# Side-chain swaps in a minibinder for a HEAT repeat protein

The starting design was a 64-residue minibinder that rested two helices and a loop against a largely helical surface. Its target was a HEAT repeat domain-containing protein from Nocardioides, possibly just one domain of it.

Target sequence: MRAGTNQFSDPQPTSRAGLAESIEADDPDLISERLIALSLTDVDPDWLTGRSIELASHRSPQVRRAAVVALGHIARVHRAIDADVVLPHLRAMSDDPELAGAAADALDDIEMFAGDVHDRGTDG

Starting design: MNFSELVISSYAKDFGLSEEEKEELKELVYERMRENGLPVDNRGKYAHETTRIIRKVVREEYLQ

Here is the predicted structure of the unmutated complex.
Amino acid sequence: MRAGTNQFSDPQPTSRAGLAESIEADDPDLISERLIALSLTDVDPDWLTGRSIELASHRSPQVRRAAVVALGHIARVHRAIDADVVLPHLRAMSDDPELAGAAADALDDIEMFAGDVHDRGTDG
Amino acid sequence: MNFSELVISSYAKDFGLSEEEKEELKELVYERMRENGLPVDNRGKYAHETTRIIRKVVREEYLQ
């Protein structure tokens, strides 16, 4: 926990609050940039997976592609991902020509970096 | 640091690249971006395309 009451702007472009602001503004460029940037940090992967899955249903194909990229980054950065939740979404997105390439990349990243996710989540 | 450099830095860290290798990766990435018609100092508009290019270059150069 940082200092109690924040007297200056806490929301950063690469923060949870910054992502939330971009979503409320409904700015596809800003959402895409902040989501992918946040996926490269050590932010809570379960929280970010949830936000990414929600954004994967966004009306903007740009935002949906960014969400797919973020899912792959979570797997790479954390060596783990909630595959039972994420894989059905990625497989469905592989049927969309605008998302198929990004979805294939994310599936490869999951296999490469988080291939034993069911075992690693409990074993270490 | 611009968006491209952020993504490049993440891969460089993940693959244990030296500062020299990171600079070489950056040059390869920028060349590939120009070949694909993307601005090298781009903004969030091209975040997905930029990230895919960086991923592709890294896998071509360092994954084997």
């Amino acid at each position: 926990m940082r200092a109690g009451t924040n007297q200056f702007s806490d929301p950063q472009p690469t923060s949870r609050a910054g992502l939330a602001e971009s979503i409320e503004a409904d700015d596809p460029d800003l959402i895409s940039e902040r989501l992918i940037a946040l996926s490269l940090t050590d932010v809570d992967p379960d929280w970010l997976t949830g936000r990414s899955i929600e954004l994967a249903s966004h009306r903007s194909p740009q935002v949906r592609r960014a969400a797919v990229v973020a899912l792959g980054h979570i797997a790479r950065v954390h060596r783990a991902i909630d595959a039972d939740v994420v894989l059905p979404h990625l497989r469905a997105m592989s049927d969309d020509p605008e998302l198929a390439g990004a979805a294939a990349d994310a599936l490869d990243d999951i296999e490469m970096f988080a291939g034993d996710v069911h075992d690693r989540g409990t074993d270490g | 640091m611009n968006f491209s450099e952020l993504v490049i830095s993440s891969y460089a860290k993940d693959f244990g690249l030296s500062e020299e290798e990171k600079e070489e990766l950056k040059e390869l990435v920028y060349e590939r971006m120009r070949e694909n018609g993307l601005p090298v100092d781009n903004r969030g508009k091209y975040a997905h395309e930029t990230t895919r290019i960086i991923r592709k270059v890294v896998r071509e150069e360092y994954l084997q």

All structures here were modeled, and every verdict on binding is a prediction from a computed score, not a measurement.

On the binder's first helix, Phe3, Leu6, Val7 and Ser10 covered a mostly nonpolar target patch around Ile36, Ala37 and Leu40, while Tyr11 and Asp14 met the target's Arg76. The binder's loop, including Gly44 and Lys45, lay by target Asp29, Glu33 and Gln62. Its third helix crossed target Arg65 and Val69 and presented Arg52 and Arg55 to an acidic patch formed by the target's Asp105 and Asp109.

A script chose the swaps, applying each step to the best design so far.

## Step 1: Y11E/D14S

Y11E/D14S outperformed the starting design in silico. The binder's Tyr11 had simply leaned on target Arg76; Glu11 kept that contact and added a salt bridge. Ser14 gave up the aspartate's salt bridges to target Arg76 and Arg79, but hydrogen-bonded to Arg76 and touched Phe113. The negative charge may have been better placed at position 11, though neither swap was tested alone. Both were carried forward.

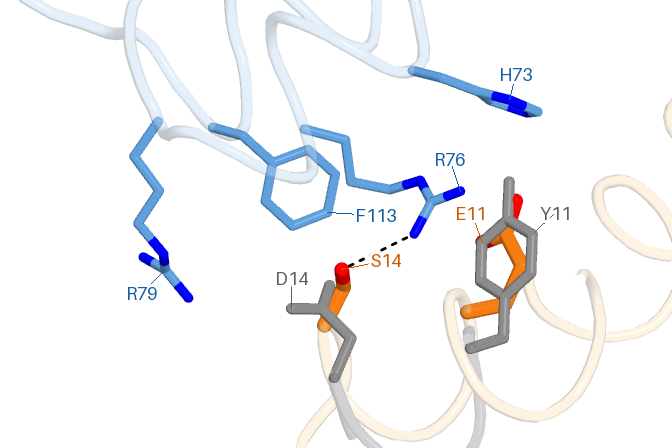
Y11E and D14S near target His73, Arg76, Arg79 and Phe113, with old side chains in gray, new ones in orange and target residues in blue. In every panel, a dashed line is a polar contact in that particular model; the text goes by what most predictions agree on, which may be fewer bonds.

## Step 2: V7I

V7I was superior by the score and became the best design so far. Like valine, isoleucine sat against target Leu40, and on the third helix the binder's His48 picked up target Ala102. The extra carbon probably filled the nonpolar space beside Leu40 more snugly.

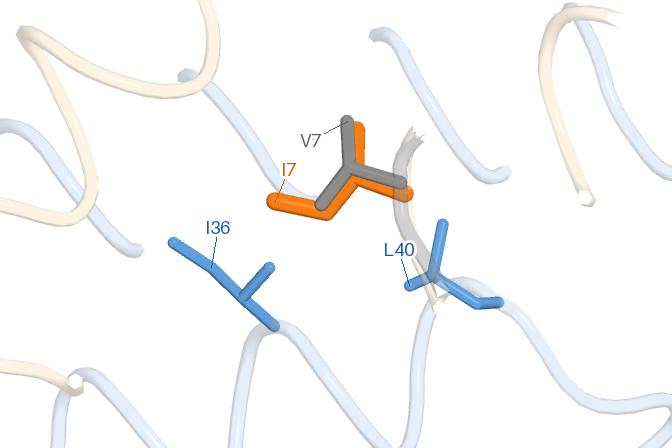
V7I beside target Ile36 and Leu40.

## Step 3: F3H/S10D

F3H/S10D underperformed the best design so far by a wide margin in silico. The binder's Phe3 had covered target Glu33 and Ile36, and Ser10 had hydrogen-bonded to target Arg76 through both backbone and side chain. The variant could not be placed reliably, so its contacts offered no explanation.

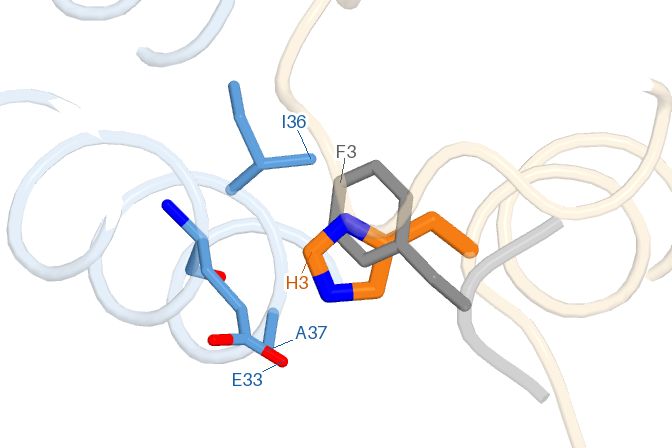
F3H with target Glu33, Ile36 and Ala37.

## Step 4: S10R/H48F

By the score, S10R/H48F was far inferior. The binder's Arg10 still touched target Leu40 but lost serine's hydrogen bonds to Arg76. Phe48 kept histidine's contacts with target Arg65 and Ala102 and added Gly101. A long, positive side chain beside Arg76 is a plausible culprit, although the two swaps cannot be separated.

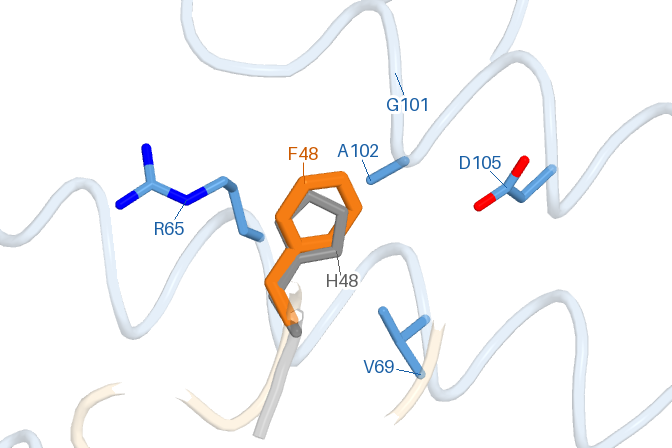
H48F among target Arg65, Val69, Gly101, Ala102 and Asp105.

## Step 5: K45R

K45R roughly tied with the best design so far in silico and was not kept. In the binder's loop, lysine had rested on target Asp29, and arginine did the same while adding a salt bridge. Such pairs often yield little when water competes for the charges, which may have been the case here.

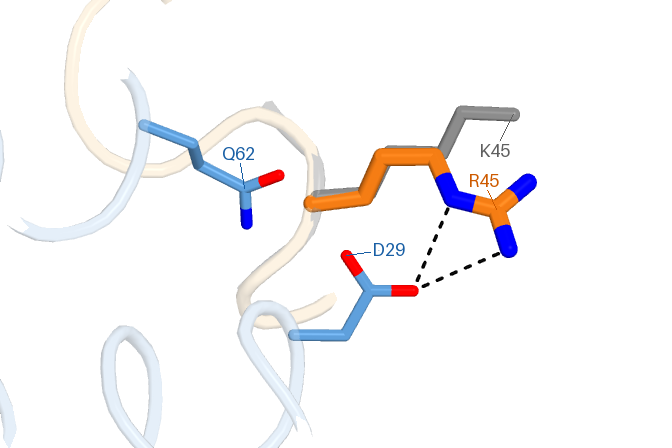
K45R near target Asp29 and Gln62.

## Step 6: F3M/G44S

The F3M/G44S variant underperformed in silico. Met3 retained phenylalanine's contacts with target Glu33 and Ile36. Ser44 touched target Ser32 and Glu33 and hydrogen-bonded to the latter's backbone, but glycine's backbone bond to Gln62 was gone. The binder's Ile7 also left target Leu40, and Thr51 left Val69, suggesting that the new loop contacts came at the expense of packing elsewhere.

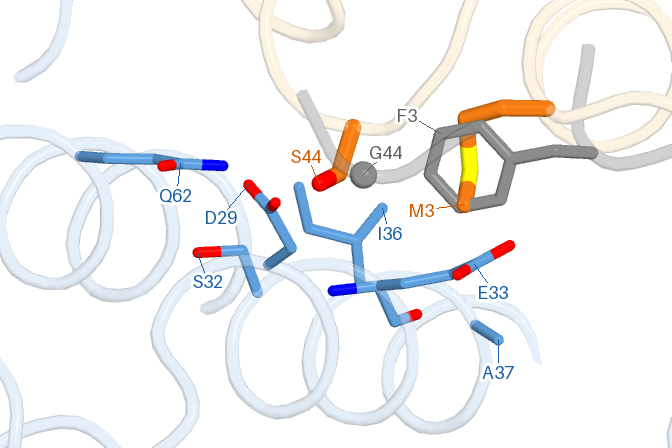
F3M and G44S with target Ser32, Glu33, Ile36 and Gln62.

## Step 7: I7W/R55H

I7W/R55H proved inferior by the score. Tryptophan reached beyond target Leu40 to Ile36 and His73, hydrogen-bonding to the latter. On the third helix, however, Arg55's salt bridges to target Asp105 and Asp109 gave way to a histidine hydrogen bond with Asp109. Histidine is shorter and mostly neutral, so the lost charge pairing may have outweighed anything tryptophan offered.

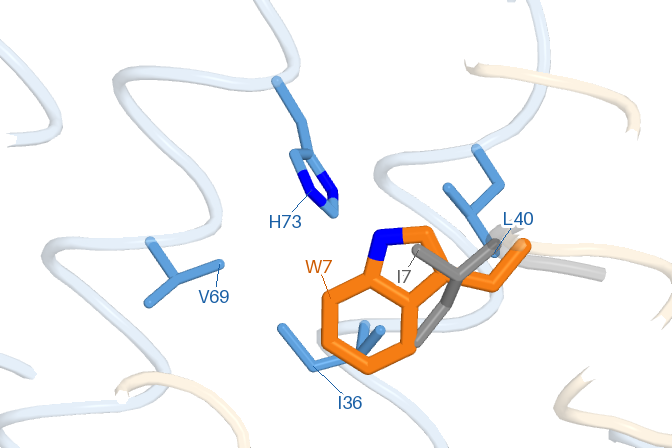
I7W beside target Ile36, Leu40, Val69 and His73.

## Step 8: G44M

In silico, G44M underperformed heavily. Methionine spread over target Ser32, Glu33 and Ile36, but the loop lost its backbone bond to Gln62, and the binder's Arg43 no longer lay against target Glu33. Glycine can adopt backbone shapes that other residues resist, and this loop probably needed that freedom, or the small size, more than extra contact.

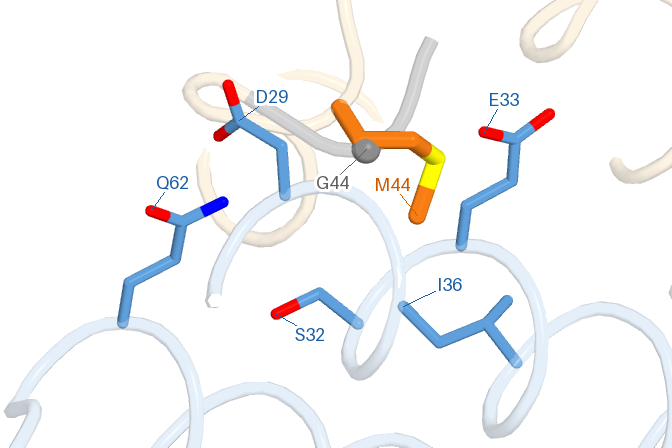
G44M near target Ser32, Glu33, Ile36 and Gln62.

## Step 9: R59N

R59N was markedly inferior by the score. Arg59, on the binder's third helix, had formed a salt bridge with target Asp109. Asparagine instead hydrogen-bonded to target Arg76, which lost its bonds to the binder's Ser10 and its packing with Glu11. The swap seems to have both removed a charge pair and disturbed the first helix's hold.

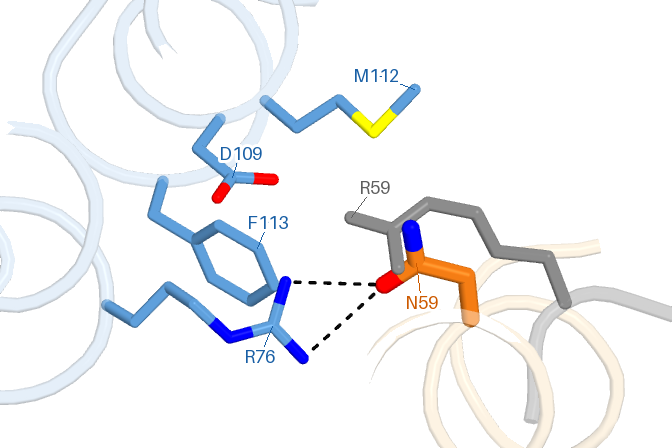
R59N with target Arg76, Asp109, Met112 and Phe113.

## Step 10: E11A/G44S

Together, E11A/G44S underperformed sharply in silico. Ala11 only grazed target Arg76, with no charge to replace glutamate's salt bridge. Ser44 again met target Ser32 and Glu33 without glycine's bond to Gln62. Either loss could have contributed.

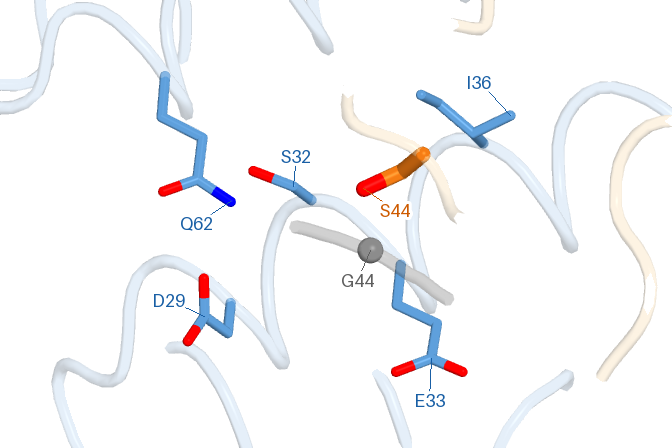
G44S beside target Ser32, Glu33, Ile36 and Gln62.

## Step 11: G44V/A47N

The score rated G44V/A47N inferior. Gly44 had bonded to target Gln62, while Ala47, on the third helix, had just brushed target Ser32 and Ile36. Neither replacement found a lasting partner, and the binder's Arg43 lost its salt bridge to target Glu33. This again fit a loop that depended on glycine, though asparagine may have shared the blame.

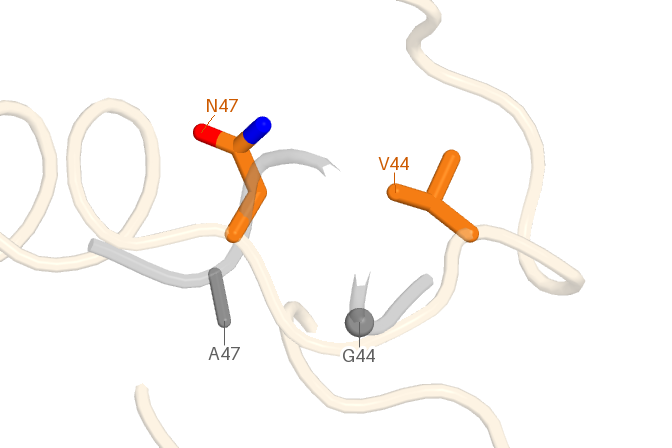
G44V and A47N, with the old binder laid onto the new pose and no target residue close enough to draw.

## Step 12: R43M/R59N

R43M/R59N greatly underperformed in silico. The binder's Arg43 had paired with target Glu33, and Arg59 with target Asp109; neither neutral replacement held a steady contact. R59N had already been very costly alone, so this step could not establish how much Arg43 mattered.

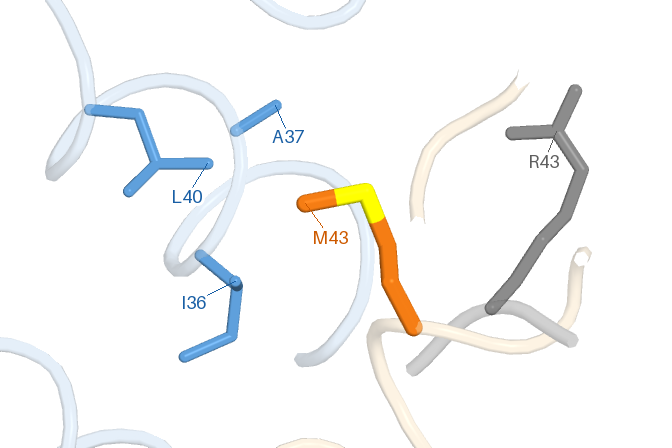
R43M with target Ile36, Ala37 and Leu40, the old binder laid onto the new pose.

## Step 13: K45P

K45P came out far inferior by the score. Proline touched target Asp29 just as lysine had, so the contacts did not explain the drop. Since arginine was tolerated here, the cause could have been the lost positive charge or proline's constraint on the loop backbone.

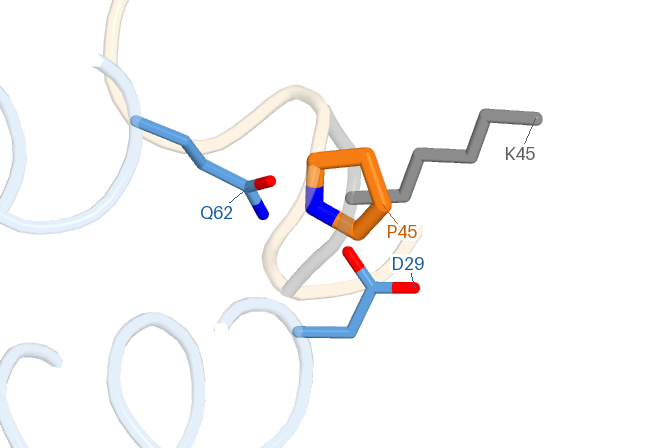
K45P near target Asp29 and Gln62.

## Step 14: S14E

With S14E, the design underperformed severely in silico. Ser14 had fitted against target Arg76 and Phe113, and the variant yielded no trustworthy pose. An acid near arginine sounds favorable, but glutamate may have been too long for this spot, or too close to the binder's own Glu11.

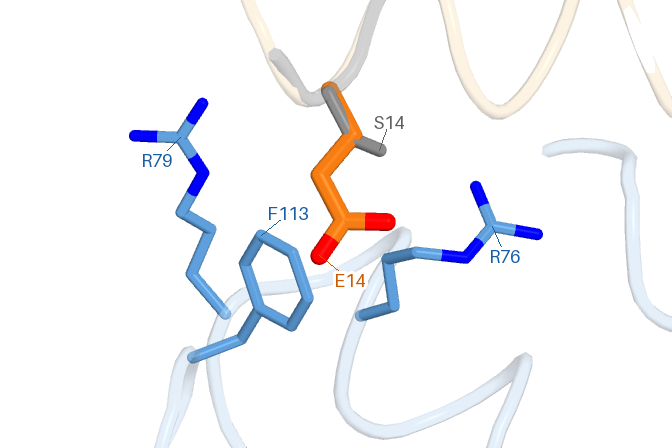
S14E laid onto the earlier design's pose, with target Arg76, Arg79 and Phe113.

## Step 15: S10H/R59K

S10H/R59K was inferior by a large margin in the score. The swaps replaced the serine bonded to target Arg76 and the arginine paired with target Asp109, and the model settled on no dependable arrangement. Lysine preserved the charge, which casts some suspicion on the bulky histidine, but neither swap was isolated.

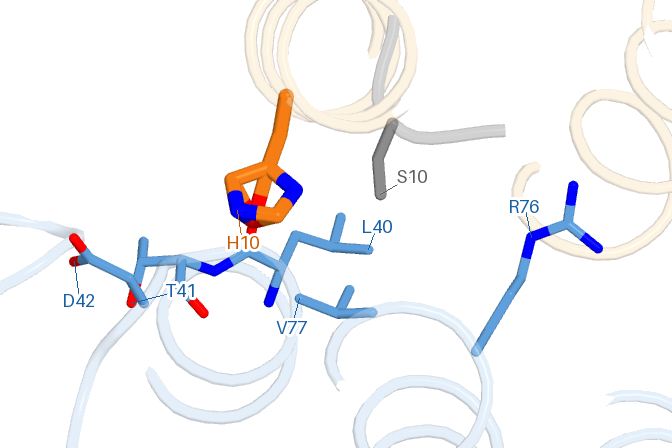
S10H among target Leu40, Thr41, Asp42, Arg76 and Val77.

## Step 16: F15T

F15T underperformed badly in silico. Phe15, on the binder's first helix, had nestled against target Met112 and Phe113. Threonine scarcely reached Phe113, and the binder's Ile7 also slipped off target Leu40. A small polar residue apparently could not cover this greasy patch as the aromatic ring had.

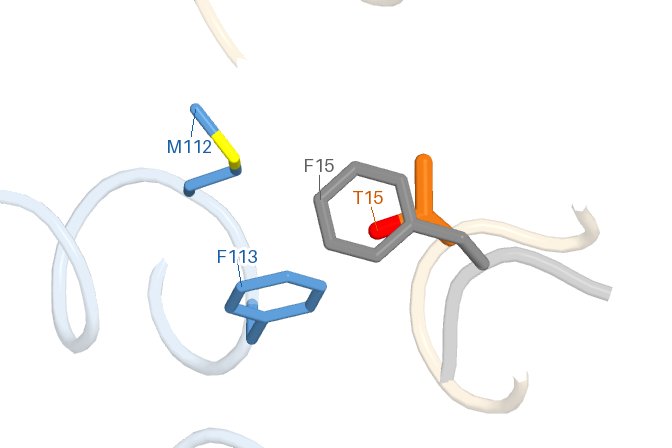
F15T beside target Met112 and Phe113.

## Step 17: S10Q

The score found S10Q far inferior. Where serine had touched target Leu40 and bonded to Arg76, glutamine left the binder without a credible placement. Glutamine can also form hydrogen bonds, so size is the likelier problem, a reading consistent with the aspartate, arginine and histidine variants.

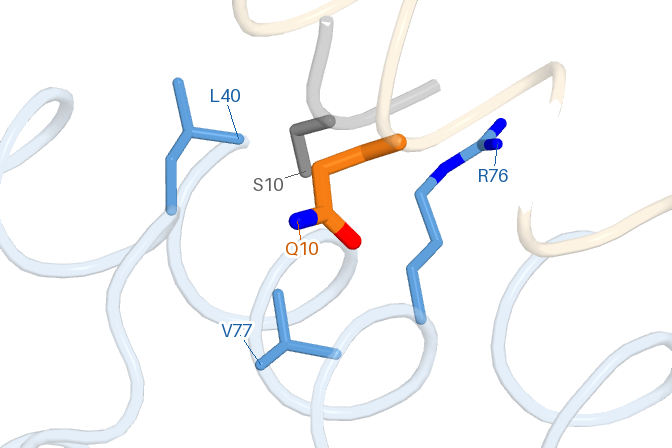
S10Q with target Leu40, Arg76 and Val77.

## The resulting design: V7I/Y11E/D14S

The best design overall was the one from step 2, carrying V7I/Y11E/D14S. It far outperformed the start in silico, and its interface was predicted with confidence.

Final design: MNFSELIISSEAKSFGLSEEEKEELKELVYERMRENGLPVDNRGKYAHETTRIIRKVVREEYLQ

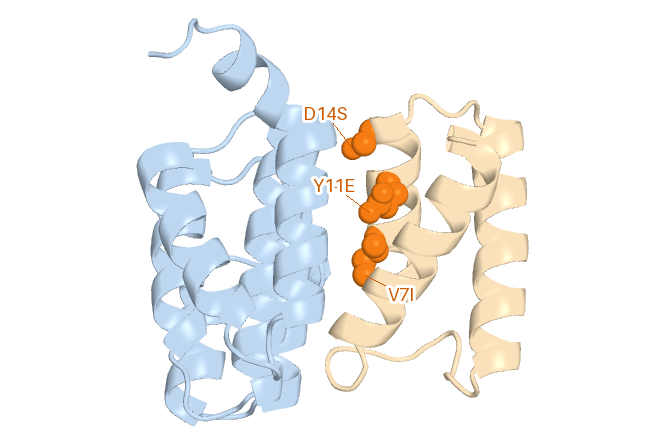
The whole final complex, with the target in pale blue, the binder in pale orange and the V7I, Y11E and D14S side chains as orange spheres.

## What this target wants

The predictions favor a binder that surrounds target Arg76 with a small hydrogen-bonding residue at position 10, an acid at 11 and a small polar residue at 14. Nonpolar side chains flank this group: binder Phe3 on target Ile36, Ile7 on Leu40, and the Phe15 ring on Met112 and Phe113.

On the third helix, they favor arginines facing target Asp105 and Asp109. The evidence is clearest for binder Arg59, since Arg55 changed only in a pair and Arg52 was never varied. In the loop, they favor glycine at 44 and accept lysine or arginine at 45, while Arg43 pairs with target Glu33.

The changes to avoid, by these predictions, are anything larger than serine at binder position 10, glutamate at 14 alongside Glu11, a small polar residue at 15, a side chain at 44, proline at 45 and loss of the charge at 59. Added contacts were no guarantee of better predicted binding, especially when existing ones were lost along the way.